The target was a tail fiber assembly protein from Enterobacter, or possibly one domain of it. The site combined short strands with neighbouring helices and loops.

Target sequence: MDNTYFYSAETNAFYVSSLMSDYEQAGTLPDDISEISNEWYEYLISGQATGKVITPDENGKPVLSEPEPPTPQELRDVAEGKKAQLMREAGEEIAILQDAADLGISTEEEDTTLLALRSYRVLLSRVDVDAPVWPEKP

The starting binder was a nanobody of 118 residues: EVQLVESGGGLVQPGGSLRLSCTASGMIYRILLMGWYRQAPGNQRELAATISSDGIINYADSVKGRFTISRDKNTVYLQMNSLKPEDTAVYYCHLLEGDPGRIALPYWGQGTQVTVSS

Predicted complex (target, then binder):
Amino acid sequence: MDNTYFYSAETNAFYVSSLMSDYEQAGTLPDDISEISNEWYEYLISGQATGKVITPDENGKPVLSEPEPPTPQELRDVAEGKKAQLMREAGEEIAILQDAADLGISTEEEDTTLLALRSYRVLLSRVDVDAPVWPEKP
Amino acid sequence: EVQLVESGGGLVQPGGSLRLSCTASGMIYRILLMGWYRQAPGNQRELAATISSDGIINYADSVKGRFTISRDKNTVYLQMNSLKPEDTAVYYCHLLEGDPGRIALPYWGQGTQVTVSS
Repeated sequence: MDNTYFYSAETNAFYVSSLMSDYEQAGTLPDDISEISNEWYEYLISGQATGKVITPDENGKPVLSEPEPPTPQELRDVAEGKKAQLMREAGEEIAILQDAADLGISTEEEDTTLLALRSYRVLLSRVDVDAPVWPEKP
Repeated sequence: EVQLVESGGGLVQPGGSLRLSCTASGMIYRILLMGWYRQAPGNQRELAATISSDGIINYADSVKGRFTISRDKNTVYLQMNSLKPEDTAVYYCHLLEGDPGRIALPYWGQGTQVTVSS
């Protein structure tokens, strides 16, 4: 069953005919909706899949645009998450290798890896999330 | 999948108070709006209170001054004071999910009964 699609520039969102009664009953349907063709809707969705964004033009019609660069806060959040993940992964590997060294059963390769990972973790701890420079994992 | 878990309903005397809560989970996109709708026997479901992602609040005239809606992340609350027998209804949590460039998707809870009687 084919849907009919509508767009609101106020909300920058699509609305679909199969849910229209719900929108109307809930009072959530914007005043500025207008119908768009299924072909145009699919064109927009395809462009969004390639990394473009959908924004209203000066007449309220949805068009593809280049995305805005991430904000400094969004960049910091990504760097914080990456730093935390890499620190956790390094710590887990280090803990096993350190146990082997402490028990006197480590191989020469394991001892070399332990030193490299400890150095890597120190560099990770110093990464500035506002201007990240990521060390290479050994 | 989106799930809405409601609580806080029950039986209360006129003039009493109840606090409803609804916690949403399983969203892929952002919450555009959450709210409470109610349906008394023999009536259509009607808005009681909504709160948008921008903090815009809307109340039905019949509850203004007595009900207060609030939201903390994925949980919406309805503080109901000075309850009247006319407030007796099943109260449904509502969520409208979406993002810019996406289809807006409505969801409803299973409902929680509020009964106001002496």

All structures and binding changes described here were predicted by computation, and none was observed in an experiment. Residues are numbered sequentially along each chain, without an antibody numbering scheme.

The starting nanobody relied mainly on CDR3, its third hypervariable loop. The backbones of binder R102 and A104 hydrogen-bonded to the backbone of target F14, while binder I103 rested against target Y5 and V16, and binder P106 against target L19 and D22. From the framework, Y37 and W108 reached target A26 and D22.

The first candidate carried A104L, which was predicted to enhance engagement with the target. The original CDR3 alanine lay against target Y15, with its backbone hydrogen-bonded to target F14 and Y23. Leucine kept all of this and also reached target A13, while binder P106 gained contact with target Y23. The longer side chain probably helped by covering more nonpolar surface, and this candidate became the running best.

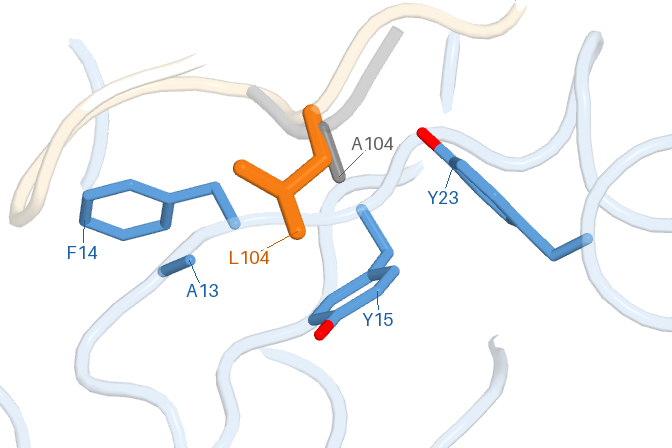
A104L is shown near target A13, F14, Y15 and Y23, with the old side chain gray, the new one orange and target residues blue. These views use one predicted model apiece and draw its polar contacts as dashes; only those that persist from model to model count as bonds in the text.

Swapping in L96K left the nanobody a far weaker binder in the prediction. The CDR3 leucine had leaned on target T28, but with lysine the binder could not be placed reliably, so there were no new contacts to inspect. A long, charged side chain may have been hard to accommodate so close to the target. L96 stayed.

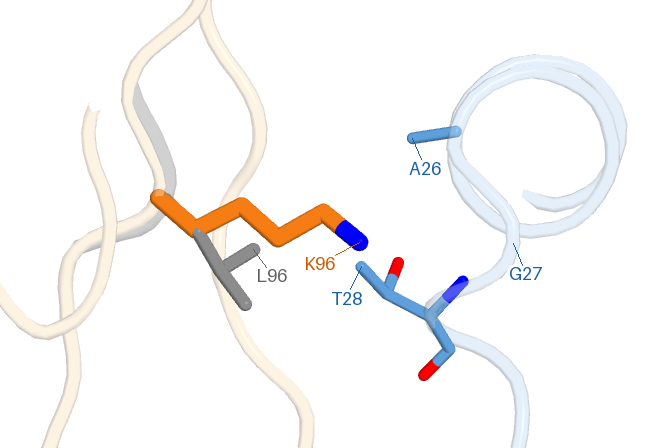
L96K is laid onto the earlier design's pose beside target A26, G27 and T28.

The P100G candidate's modelled binding fell far short of the running best. This CDR3 proline had only grazed target N12 and Q48, yet the glycine version yielded no dependable bound structure. Such faint contacts did not explain the loss. Because glycine allows a backbone much more freedom, the mutation may have loosened the loop, and it was discarded.

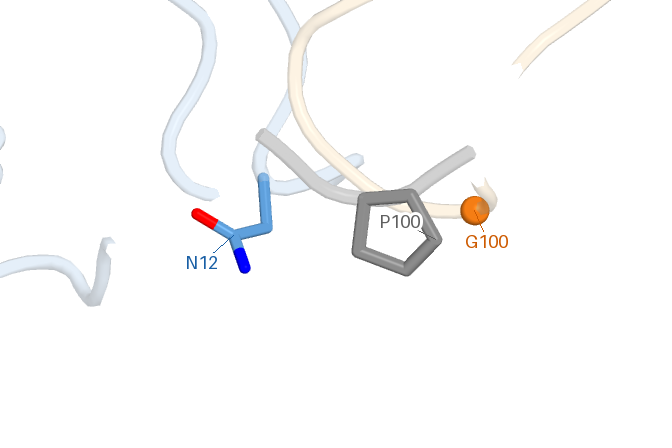
P100G is laid onto the earlier design's pose beside target N12.

With I103A, the verdict was much worse predicted binding. In the running best, this CDR3 isoleucine nestled among target Y5, V16 and Y41, whose rings and aliphatic groups suit a branched hydrocarbon. The alanine candidate had no trustworthy placement on the target. Its methyl group was presumably too small to fill that space, and I103 was retained.

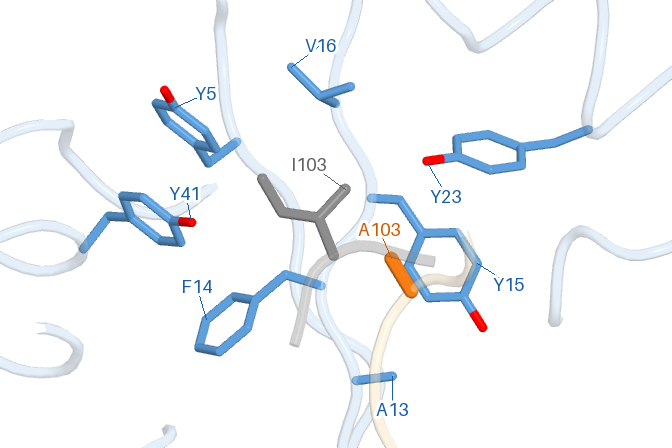
I103A is laid onto the earlier design's pose with target Y5, A13, F14, Y15, V16, Y23 and Y41.

Adding G98L made the computed binding tighter. The CDR3 glycine had made no lasting contact, and leucine merely brushed target A13, but the bonding nearby changed. The backbones of binder P100 and G101 gained hydrogen bonds to target Q48 and Y41, respectively, and binder R102 gained one to the backbone of target N12. Meanwhile, G101 lost its backbone bond to target N12, and binder I103 lost contact with target Y5. The benefit may therefore have come from reshaping the loop. G98L joined A104L in the running best.

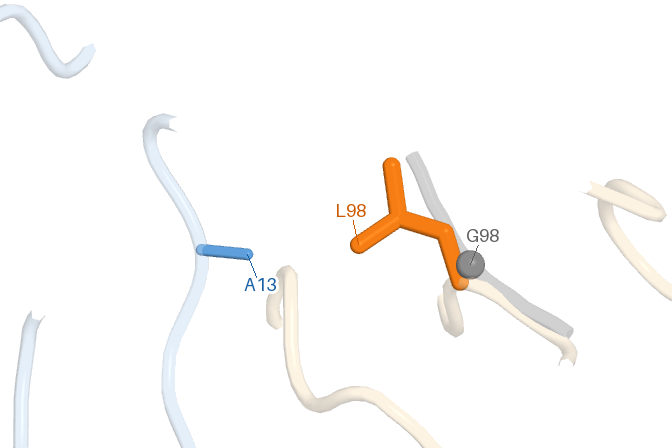
G98L is shown beside target A13.

When the binder took on P106Q, its predicted engagement was severely impaired. The CDR3 proline had fitted against target L19, D22 and Y23. Glutamine touched only D22 and hydrogen-bonded to its backbone. Although binder L104 gained contact with target Y23, binder H94 lost target A26, and binder W108 lost its hydrogen bond to target D22. The new polar bond apparently could not replace the fit of the compact ring, so proline remained.

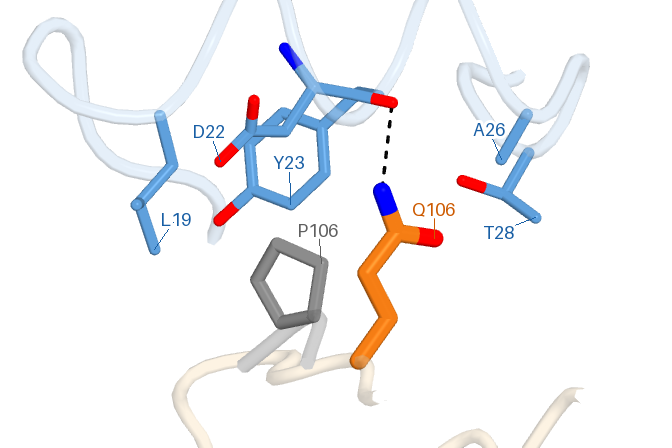
P106Q is shown with target L19, D22, Y23, A26 and T28.

Swapping in L104V produced a stronger predicted binder. Valine gave up leucine's contact with target A13 but lay against both target Y15 and Y23, with the backbone hydrogen bonds intact. Binder I103 recovered target Y5, and binder W108 settled against target D22. Valine branches close to the backbone and favors an extended chain, which may have suited pairing with the target strand. The running best now carried L98 and V104.

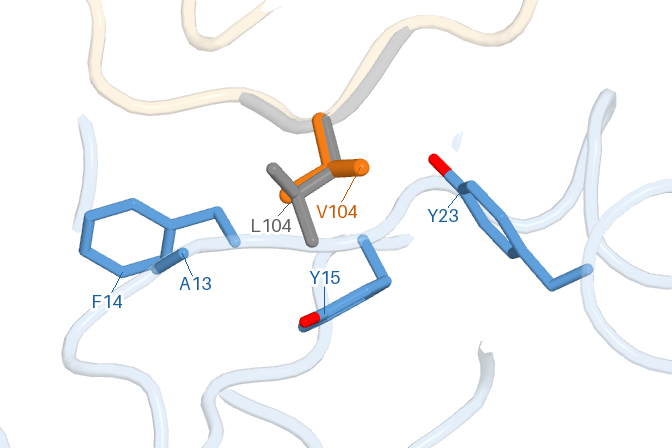
L104V is shown with target A13, F14, Y15 and Y23.

The P100F candidate's computed binding paralleled the running best. Proline and phenylalanine made the same hydrogen bond to target Q48 through the backbone, and the aromatic ring found no steady partner. With nothing gained, the mutation was not kept.

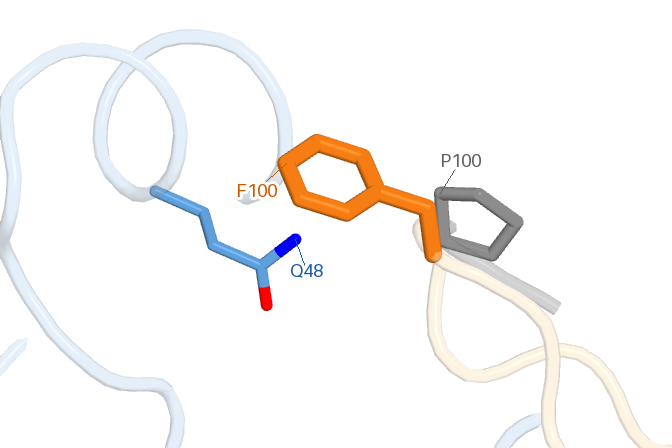
P100F is shown beside target Q48.

As for P100N, it was predicted to bind about as well as the running best. Asparagine also preserved the backbone bond to target Q48, though binder I103 slipped away from target Y5. Position 100 had thus accepted both aromatic and polar replacements, suggesting that glycine's trouble lay in its flexibility. P100 was left in place.

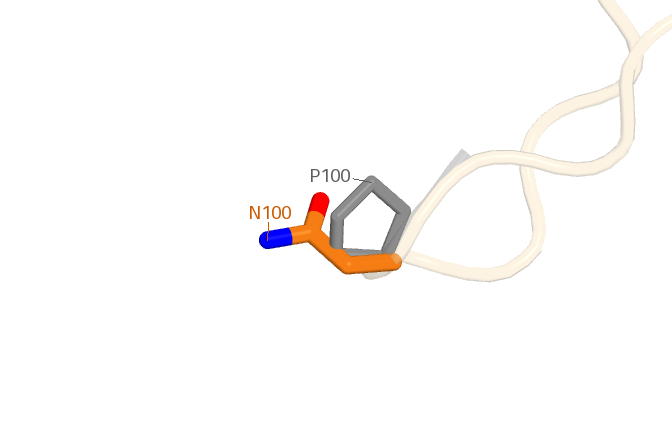
P100N is shown with no target residue close enough to be drawn.

Once the binder took on L96F, its modelled engagement was greatly impaired. Where leucine had touched only target T28, phenylalanine also pressed against target Y23 and A26. However, binder P106 lost target Y23, and binder W108 no longer rested on target D22 and A26. The bulky ring seemed to win its contacts by crowding out its neighbours, and the candidate was dropped.

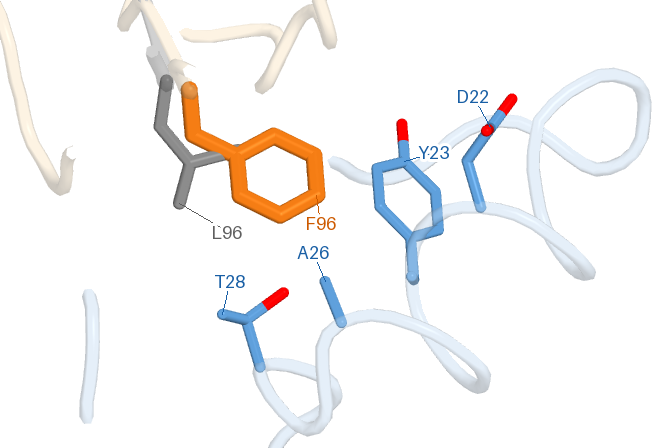
L96F is shown with target D22, Y23, A26 and T28.

Swapping in V104A left an about equally good binder in the prediction. Alanine kept valine's backbone bonds and its contacts with target Y15 and Y23. Binder L98 gained firmer contact with target A13, while binder P106 and W108 lost their snug fit against target Y23 and D22, respectively. The tie was surprising, since leucine had beaten alanine and valine had beaten leucine. G98L had arrived after the first comparison and may have changed what position 104 needed, but the contacts did not settle this. V104 stayed.

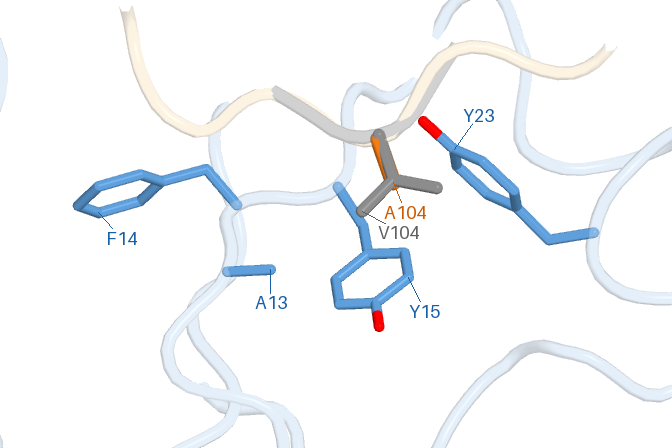
V104A is shown with target A13, F14, Y15 and Y23.

The P106R candidate's predicted binding underperformed the running best by a wide margin. Proline had sat against target L19, D22 and Y23, whereas arginine gave no credible bound arrangement, despite the negative charge available on target D22. As with glutamine, a long polar chain probably could not reproduce proline's shape or rigidity. The mutation was rejected.

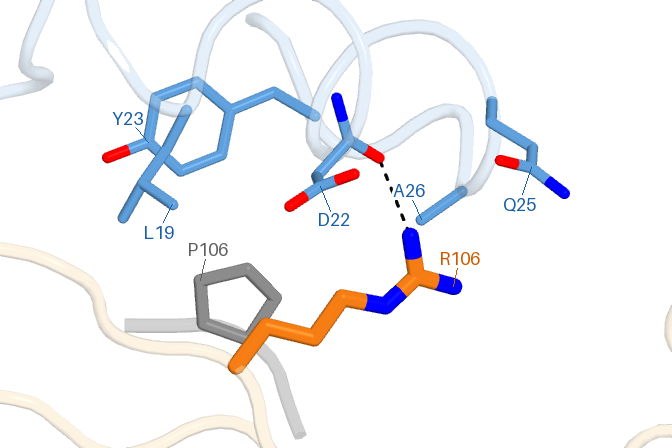
P106R is laid onto the earlier design's pose with target L19, D22, Y23, Q25 and A26.

For I103E, the upshot was worse computed binding. Glutamate still lay against target Y5 and Y41 and added a hydrogen bond to Y5, but it lost isoleucine's contact with target V16. Its carbon chain may have filled part of the space that alanine could not, at the cost of putting a charge in largely nonpolar surroundings. Isoleucine was kept.

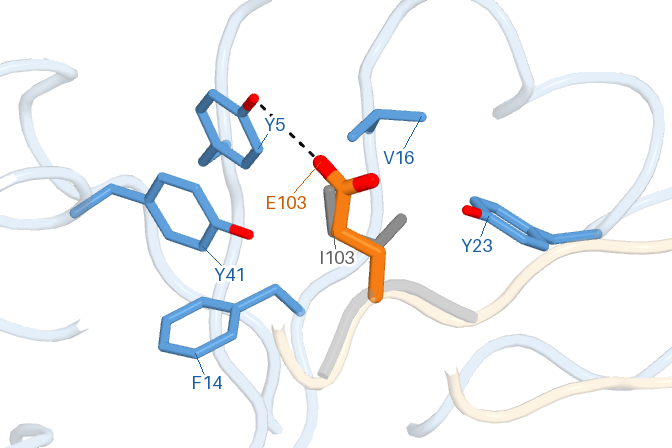
I103E is shown with target Y5, F14, V16, Y23 and Y41.

Adding L96S made little difference to the expected binding. Serine only skimmed target T28, where leucine had made firm contact. Binder H94 gained target A26, binder W108 traded close contact with target D22 for Q25, and binder I103 lost target Y5. Set beside the lysine and phenylalanine results, this suggested that avoiding bulk or charge at position 96 mattered more than touching T28. The running best was unchanged.

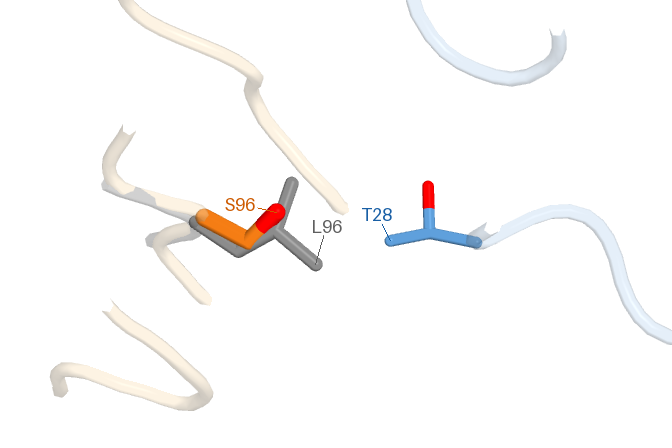
L96S is shown beside target T28.

Introducing D54G left predicted binding essentially no different. Neither aspartate nor glycine at this CDR2 position made steady contact with the target, which probably explained the indifference. The mutation was not carried forward.

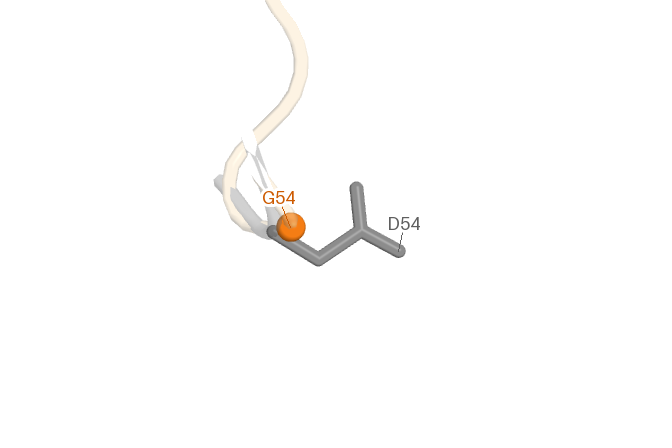
D54G is shown with no target residue close enough to be drawn.

The best design overall differed from the start by G98L and A104V. It was predicted to bind far better than the starting nanobody, and its interface was modelled with confidence.

Final sequence: EVQLVESGGGLVQPGGSLRLSCTASGMIYRILLMGWYRQAPGNQRELAATISSDGIINYADSVKGRFTISRDKNTVYLQMNSLKPEDTAVYYCHLLELDPGRIVLPYWGQGTQVTVSS

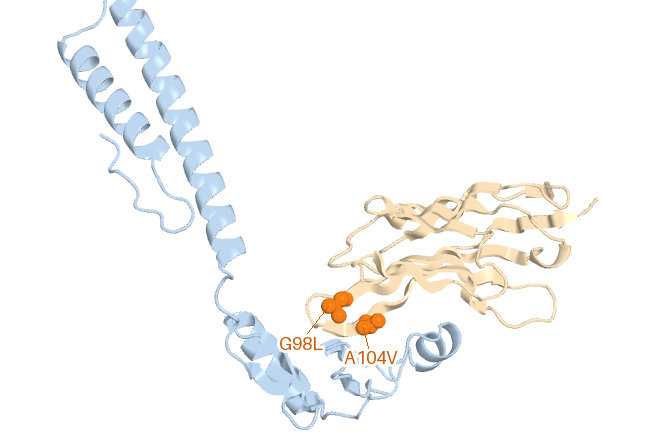
The whole final complex is shown with the target pale blue, the binder pale orange and the side chains that differ from the start as orange spheres.

The predictions favored a CDR3 whose backbone paired with target F14 through binder positions 102 and 104 and hydrogen-bonded to target Y23, Y41 and Q48. They favored a substantial nonpolar side chain, isoleucine, at binder position 103 against target Y5, V16 and Y41, and proline at 106 against target L19, D22 and Y23. Leucine was preferred to glycine at binder position 98, and alongside it a small nonpolar valine or alanine served at 104. Binder R102 lay against target N12, F14 and I54, while framework Y37 and W108 held the helix around target D22 and A26, although none of these binder residues was varied.

The predictions argued against shrinking or charging binder position 103, long polar side chains at 106, lysine or phenylalanine at 96, and glycine at 100. Binder positions 96 and 100 otherwise allowed some freedom, with serine tolerated at the former and phenylalanine or asparagine at the latter.